Engineer: What surface does the binder cover? The target is a SWIM-type domain-containing protein from an uncultured Caudovirales phage, possibly a single domain of it: MKGAPSMPDWRTLQLFLENDGVHEVEADSEDYQKMRCTCPMYKSGRRCKHMRYVRKRLEENGGTYSIQIPSEVADDVVVSAMKDPAVFRQFIIDHAKIEVIE

The starting binder is a nanobody, numbered sequentially along its chain: EVQLVESGGGVVQPGGSLRLSCAASGSVSNISFMAWYRQAPGKQRELVALISSRGIIKSADSVKGRFTISRVNAKDTVYLQMNSLRPEDTALYYCYMDKLGREEPEQYWGQGTLVTVSS

Co-folded model of the target and the binder:
């Protein structure tokens, strides 16, 4: 038996450019309502603009998060990346848009 | 534990060129990407160019065709070749590194190197 049922399998959904660096919103692979952000606002226990951005897009897309990937990326690369969180994060860095929000 | 040191900044006339370098030292394993950011007076810091550990390059539209980010084989040094410089490129240029740590990603900043483009 694995550890507690609430132990998330965090997957990177979106990178954000900010004045103090790159931050990311991550979601549990089994429950996208469980999300976290690496920014100082979220880590201090407050709600952050990055979480609001991601939640809004989830609602607009019916509960899924659409990651735009260049058409030249091979399907087998995408499938392989989805199997491991670290590989997936690198895939997002390589291929997904890094957002700028106010 | 990781230290980034930029060099190569200076004063140059419009149309000129500069090459910035960033040397990383310390615990430099598991680098996800390295990047150059810049901050002009009174402006927000912005990404200039990024090179991932797999060699994928991303550049700001304002510098495409003029600036080139690269890494040497040693993996600990990143360069920014800046050509056709314009006054609006005047800024403090920062090296940035993202790497995977044991528990979470870690980010490091250099202190910056100043580029001034003026006649």
């Amino acid at each position: 038996m694995k550890g507690a049922p609430s132990m998330p399998d965090w997957r990177t959904l979106q990178l954000f450019l900010e004045n103090d660096g790159v931050h990311e919103v991550e979601a549990d692979s089994e429950d996208y309502q469980k999300m976290r952000c690496t920014c100082p606002m979220y880590k201090s226990g407050r709600r952050c603009k990055h979480m609001r951005y991601v939640r809004k897009r989830l609602e607009e897309n019916g509960g899924t998060y659409s990651i735009q990937i260049p058409s030249e990326v091979a399907d087998d690369v995408v499938v392989s990346a989805m199997k491991d969180p670290a590989v997936f994060r690198q895939f997002i860095i390589d291929h997904a848009k890094i957002e700028v929000i106010e | 534990e990781v230290q980034l040191v930029e060099s190569g900044g200076g004063v140059v006339q419009p149309g000129g060129s500069l090459r910035l370098s960033c040397a990383a030292s310390g615990s430099v394993s598991n680098i996800s990407f390295m990047a150059w950011y810049r901050q002009a007076p009174g402006k927000q810091r912005e990404l200039v160019a990024l090179i991932s550990s797999r060699g994928i390059i991303k550049s700001a539209d304002s510098v495409k065709g003029r600036f080139t980010i690269s890494r040497v084989n040693a993996k600990d040094t990143v360069y920014l070749q800046m050509n056709s410089l314009r006054p609006e490129d005047t800024a403090l240029y920062y090296c940035y590194m993202d790497k995977l740590g044991r528990e979470e990603p870690e980010q490091y900043w250099g202190q910056g190197t100043l580029v001034t483009v003026s006649s």

Analyst: It covers a target helix bearing Arg89, Gln90, Ile93 and Asp94, plus the strands and loop from Leu17 to Val22. All structures and outcomes here are computed, with no experiment behind them.

Engineer: Take L50P with Y96N. The binder's CDR2 Leu50 grazes target Ile98, while its CDR3 Tyr96 packs on Gly21 and Val22 and hydrogen-bonds to the Val22 backbone. Does predicted affinity improve?

Analyst: No, predicted affinity drops. Pro50 rests on target Leu17, Asn96 finds no steady partner, and the pose shifts, costing binder Ser32 its hydrogen bonds to Arg89 and Gln90. Asparagine may be too short, though proline could also contribute.

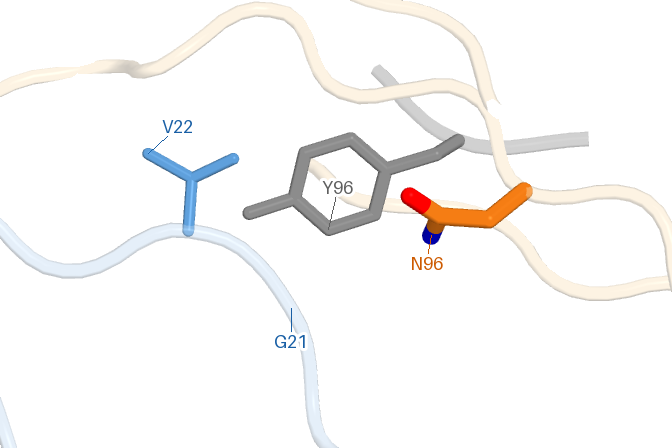
Y96N near target Gly21 and Val22, with the old side chain gray, the new one orange and target residues blue. Here and below, any dashes link polar atoms that lie close in one sampled model; the text counts only contacts that most of the models share.

Engineer: Should I prioritize I56G with Y96R? In CDR2, Ile56 packs on target Asp94, and Tyr96 lies against Gly21 and Val22.

Analyst: No, deprioritize it; predicted binding falls. Gly56 loses steady contact, Arg96 only brushes Gly21, and the binder shifts. Arginine has length but may substitute poorly for an aromatic ring, and the missing side chain at 56 could matter too.

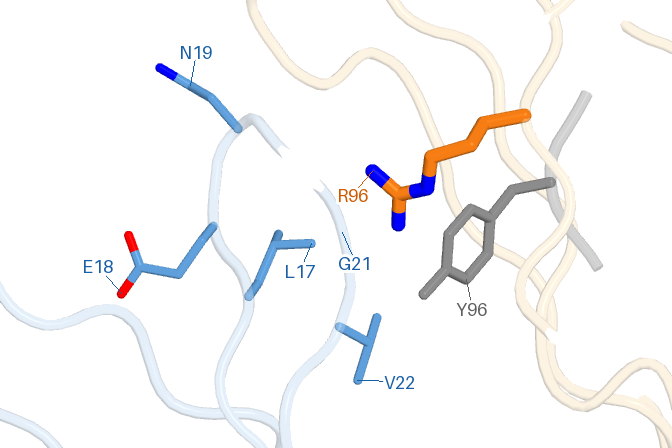
Y96R beside target Leu17, Glu18, Asn19, Gly21 and Val22.

Engineer: Tell me if Y96A with D98V compromises binding. Tyr96 sits on the target's Gly21 and Val22, and CDR3 Asp98 forms a salt bridge with Arg89.

Analyst: Yes, modelled binding is compromised. Ala96 has no steady contact, Val98 merely skims Leu17 and Val22, and the pose moves. New hydrophobic packing elsewhere apparently cannot repay the combined loss of ring and charge.

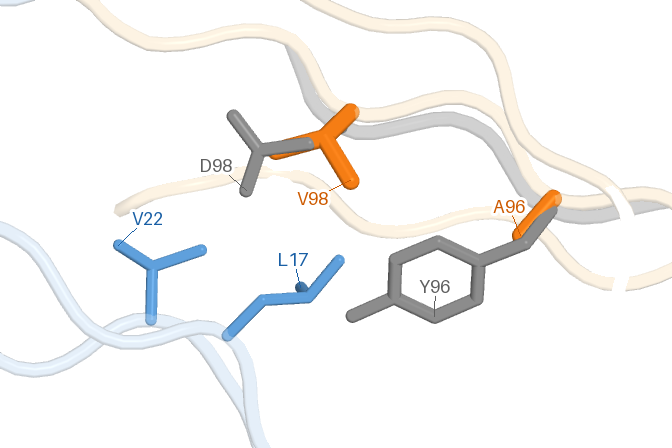
D98V and Y96A near target Leu17 and Val22, with the old binder laid onto the new pose.

Engineer: Does the I56V, D98Y mutant bind more tightly than the incumbent, our best design so far? Ile56 touches target Asp94, and Asp98 pairs with Arg89.

Analyst: No, predicted binding is weaker. Val56 loses steady contact, while Tyr98 packs on Val22 and hydrogen-bonds to Glu24. Binder Ser32 and Ser52 also lose their hydrogen bonds to the helix, so the mutant may be trading away its hold there.

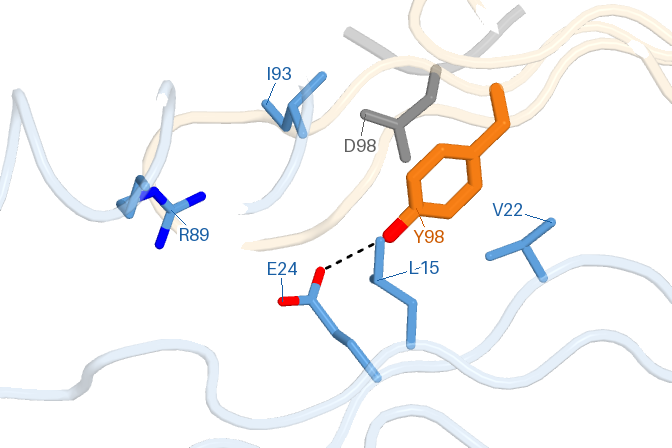
D98Y among target Leu15, Val22, Glu24, Arg89 and Ile93.

Engineer: How do F33W and R54A change affinity? CDR1 Phe33 packs on target Val22 and Ile93, and CDR2 Arg54 lightly touches Gln90 and Asp94.

Analyst: They probably lower it, by the prediction. Trp33 adds Leu15 and Ile98 to its partners, and Ala54 packs on Asp94. But the pose shifts and the Ser32 and Ser52 hydrogen bonds disappear. The larger ring may displace the binder, though neither substitution is isolated.

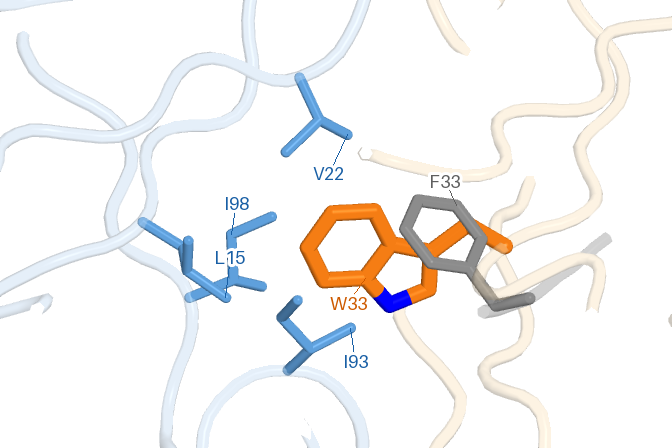
F33W with target Leu15, Val22, Ile93 and Ile98.

Engineer: Do I56V and E104G improve predicted affinity? Ile56 rests on target Asp94, and CDR3 Glu104 makes a salt bridge with target Lys43.

Analyst: Yes, predicted affinity improves, and both substitutions carry forward in the new incumbent. Val56 packs on Asp94, while Gly104 has no steady partner. In the framework, Tyr37 gains a hydrogen bond to the target's Glu18 backbone and Gln44 packs on Asn19, although binder Lys58 loses its bond to the Ile93 backbone. Glycine might let CDR3 settle differently, but the credit cannot be divided.

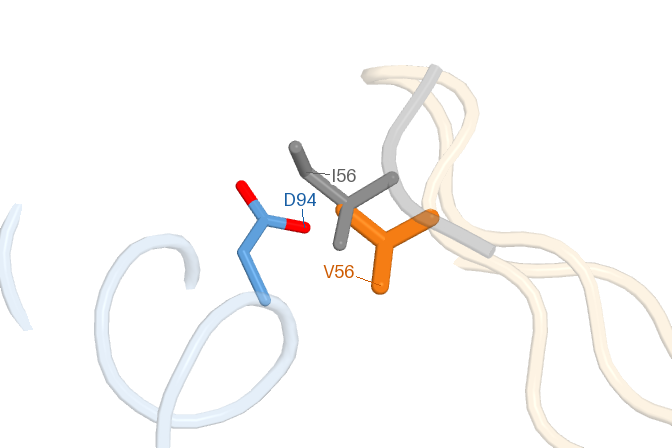
I56V next to target Asp94.

Engineer: Should I prioritize K58R? In the incumbent, CDR2 Lys58 packs on target Ile98.

Analyst: Yes, prioritize it; predicted binding rises. Arg58 keeps that packing and hydrogen-bonds to the backbone of target Ile93 and Ala96. Its long side chain and broad guanidinium group seem well suited to the carbonyls at the helix end. This mutant becomes the incumbent.

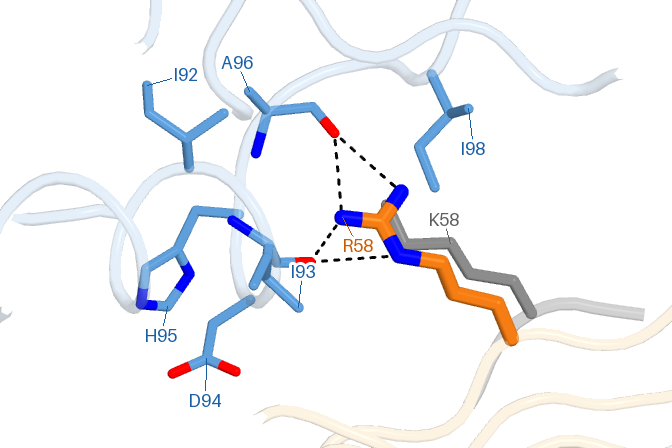
K58R beside target Ile92, Ile93, Asp94, His95, Ala96 and Ile98.

Engineer: Tell me if Y96H with D98Y compromises binding. Tyr96 packs on target Gly21 and bonds to the Val22 backbone, and Asp98 pairs with Arg89.

Analyst: Yes, predicted binding is severely compromised. The mutant has no reliable docked position, so its contacts cannot be read. Plausibly it gives up its hold on the loop and the helix together.

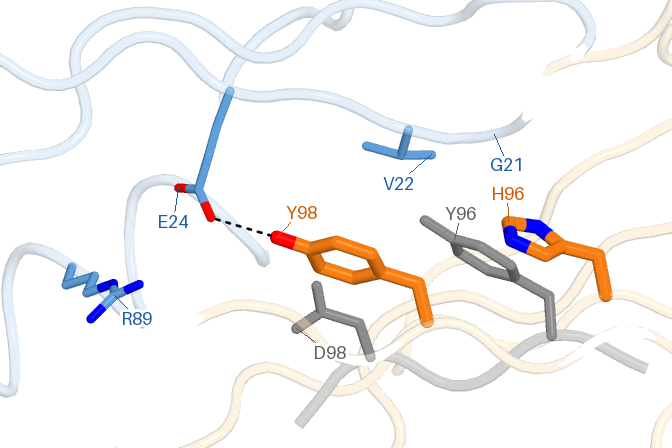
Y96H and D98Y with target Gly21, Val22, Glu24 and Arg89.

Engineer: With Y96H alone, replacing the ring against target Gly21 and Val22, does the mutant bind more tightly than the incumbent?

Analyst: No, computed binding is weaker. His96 only grazes those residues, even though binder Gln107 picks up a bond to the Val22 backbone. Tyrosine seems to combine a flat face for packing against glycine with a hydroxyl that reaches the backbone. Asparagine, arginine, alanine and histidine all lack that combination.

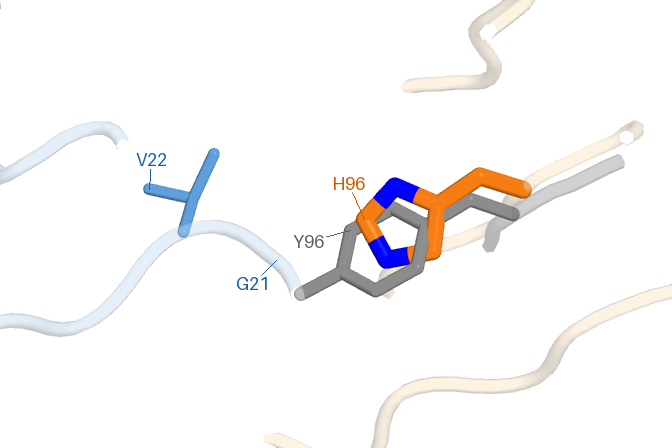
Y96H near target Gly21 and Val22.

Engineer: How does D98Y alone change affinity, given that Asp98 bridges to target Arg89?

Analyst: It probably lowers it in the model. Tyr98 packs on Glu24 and hydrogen-bonds to it, while binder Phe33 loses Ile93 and Leu100 loses Ala86. A bulky neutral residue appears to be a poor exchange for the charge pair with the helix.

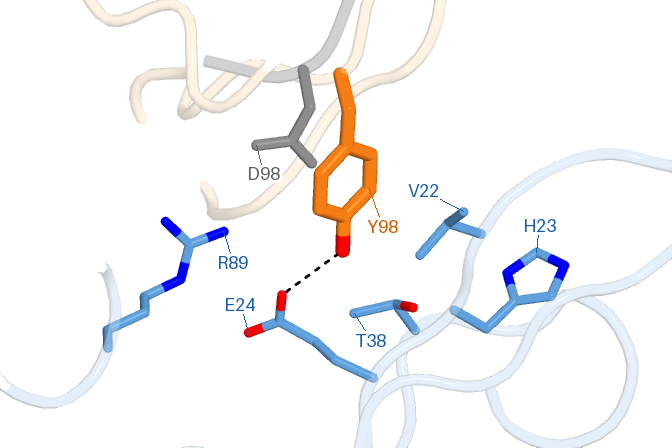
D98Y with target Val22, His23, Glu24, Thr38 and Arg89.

Engineer: Does V56I with D98Y improve predicted affinity? Val56 packs on target Asp94, and Asp98 pairs with Arg89.

Analyst: No, predicted affinity drops sharply. Ile56 still touches Asp94, Tyr98 engages Val22 and Glu24, and binder Ser32 loses its backbone bond to Gln90. The fall exceeds that of D98Y alone, suggesting that isoleucine adds a cost here, though its own contact doesn't show why.

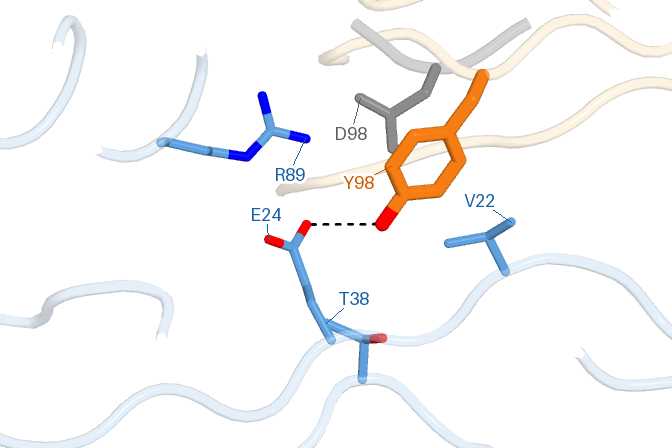
D98Y near target Val22, Glu24, Thr38 and Arg89.

Engineer: Should I prioritize S32D with V56I? CDR1 Ser32 hydrogen-bonds to target Arg89 and, through its backbone, to Gln90. Val56 rests on Asp94.

Analyst: No, deprioritize it; predicted binding falls steeply. Asp32 forms a salt bridge with Arg89 and packs on Ile93, but the Gln90 bond is gone. Ile56 keeps Asp94, and binder Gln44 stops packing on Asn19. Burying a charge beside Ile93 could be costly, but isoleucine at 56 may share the blame.

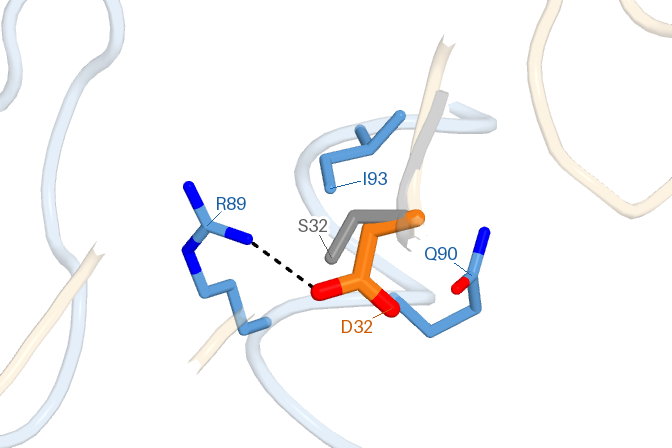
S32D beside target Arg89, Gln90 and Ile93.

Engineer: Tell me if R54S with R102E compromises binding. Arg54 packs on target Asp94, and CDR3 Arg102 has no steady partner.

Analyst: No, predicted binding is intact, at about the same level, so the incumbent stays. Ser54 hydrogen-bonds to Asp94, perhaps making up for the lost packing. Glu102 makes no steady contact either, which may explain why the charge reversal is tolerated.

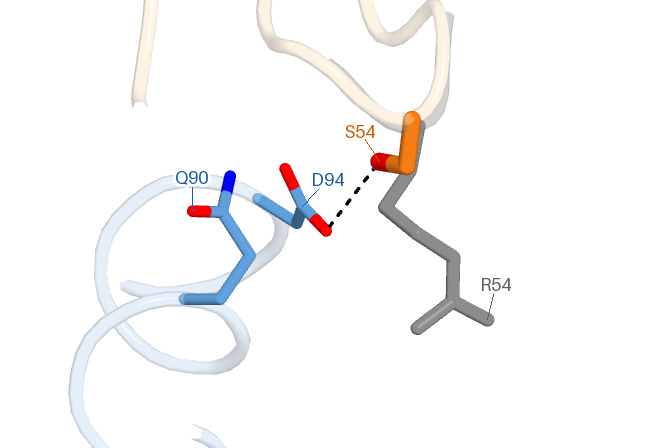
R54S near target Gln90 and Asp94.

Engineer: Does the R54S, L100A mutant bind more tightly than the incumbent? Arg54 lies against target Asp94, and CDR3 Leu100 packs on Ala86.

Analyst: No, modelled binding is essentially unchanged, and neither substitution is kept. Ser54 again bonds to Asp94, while Ala100 loses steady contact. The packing on Ala86 looks dispensable, at least alongside Ser54.

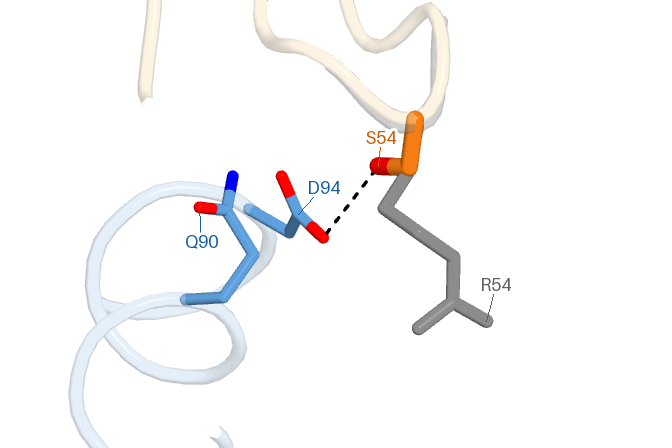
R54S with target Gln90 and Asp94.

Engineer: How does E103D change affinity? Glu103, in CDR3, has no steady contact with the target.

Analyst: It probably leaves predicted affinity unchanged. Asp103 finds no partner either, and shortening an unengaged side chain while keeping its charge presumably alters little. The incumbent remains.

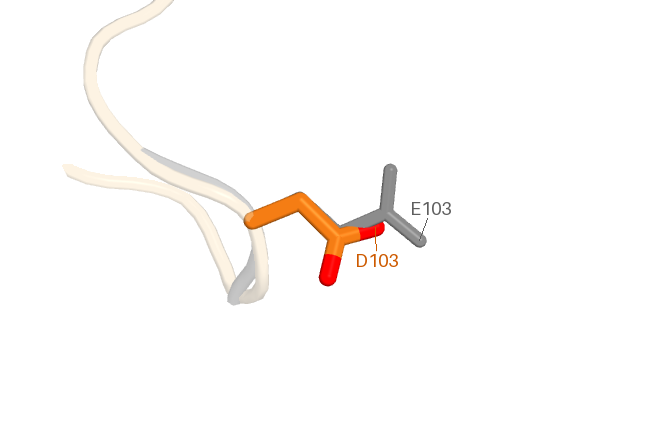
E103D, with no target residue close enough to be drawn.

Engineer: Do S53D and R58H improve predicted affinity? CDR2 Ser53 hydrogen-bonds to target Gln90. Arg58 bonds to the backbone of Ile93 and Ala96 and packs on Ile98.

Analyst: No, predicted affinity drops. Asp53 only brushes Gln90, and His58 keeps the packing without the backbone bonds. Histidine is probably too short, and Asp53 may be repelled by target Asp94, but their effects aren't separated.

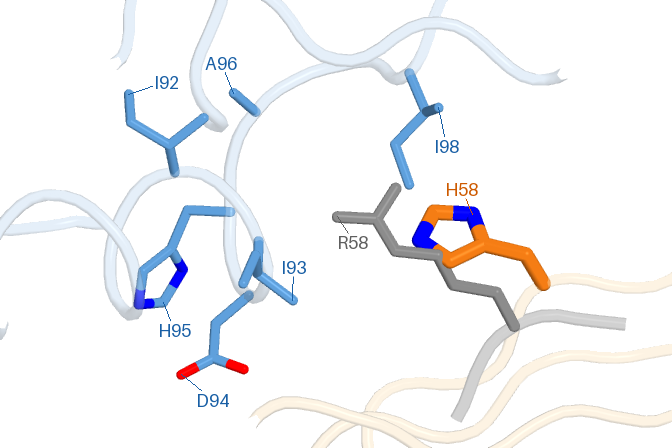
R58H beside target Ile92, Ile93, Asp94, His95, Ala96 and Ile98.

Engineer: Should I prioritize V56T? Val56 packs on target Asp94.

Analyst: No particular reason to; predicted binding is unchanged, and valine stays. Thr56 has a similar shape, keeps the packing and adds a hydrogen bond to Asp94. That bond may only repay the cost of taking the hydroxyl out of water.

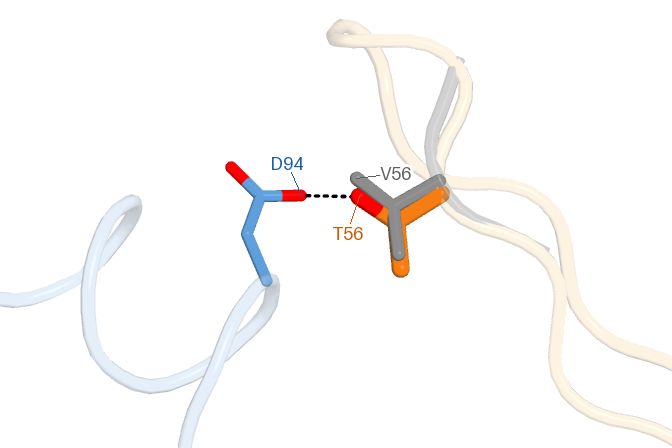
V56T next to target Asp94.

Engineer: Which design comes out best overall?

Analyst: The one carrying I56V, K58R and E104G, with a confidently modelled interface and far better predicted binding than the start: EVQLVESGGGVVQPGGSLRLSCAASGSVSNISFMAWYRQAPGKQRELVALISSRGVIRSADSVKGRFTISRVNAKDTVYLQMNSLRPEDTALYYCYMDKLGREGPEQYWGQGTLVTVSS

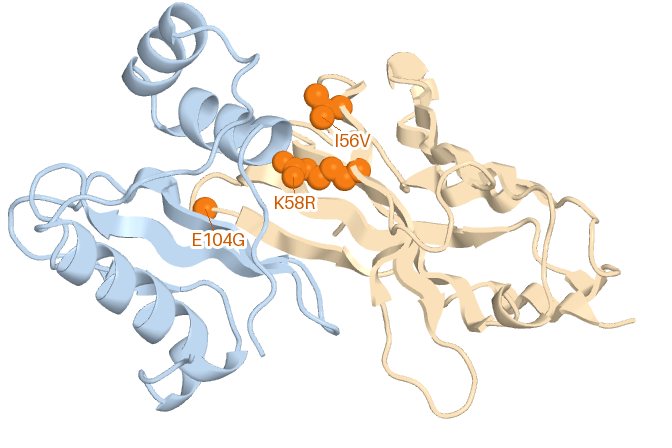
The whole final complex, with the target pale blue, the binder pale orange and the side chains that differ from the start as orange spheres.

Engineer: So what does this target want from a binder?

Analyst: The predictions favor holding its helix and its loop together. The clearest preferences are binder Tyr96 against target Gly21 and Val22, the acidic Asp98 opposite Arg89, and Arg58 reaching the backbone of target Ile93 and Ala96. Binder position 56 appears to suit a compact branched residue, valine or threonine, against Asp94.

Around these, the favored design keeps small hydroxyl side chains at 32, 52 and 53 to bond with Arg89, Asp94 and Gln90, and Phe33 against Val22 and Ile93. Its framework Tyr37, Gln44, Leu47 and Trp109 cover the target from Leu17 to Gly21. Binder positions 54, 100, 102 and 103 tolerate the substitutions tried, and the best design does without the salt bridge from 104.

The predictions argue against replacing Tyr96 or exchanging the charge at 98 for bulk. They also disfavor tryptophan at 33, aspartate at 32 or 53, histidine at 58 and a return to isoleucine at 56, though each appears only in a paired substitution. Extra contacts seem to offer little when they cost the binder its hydrogen bonds to the helix.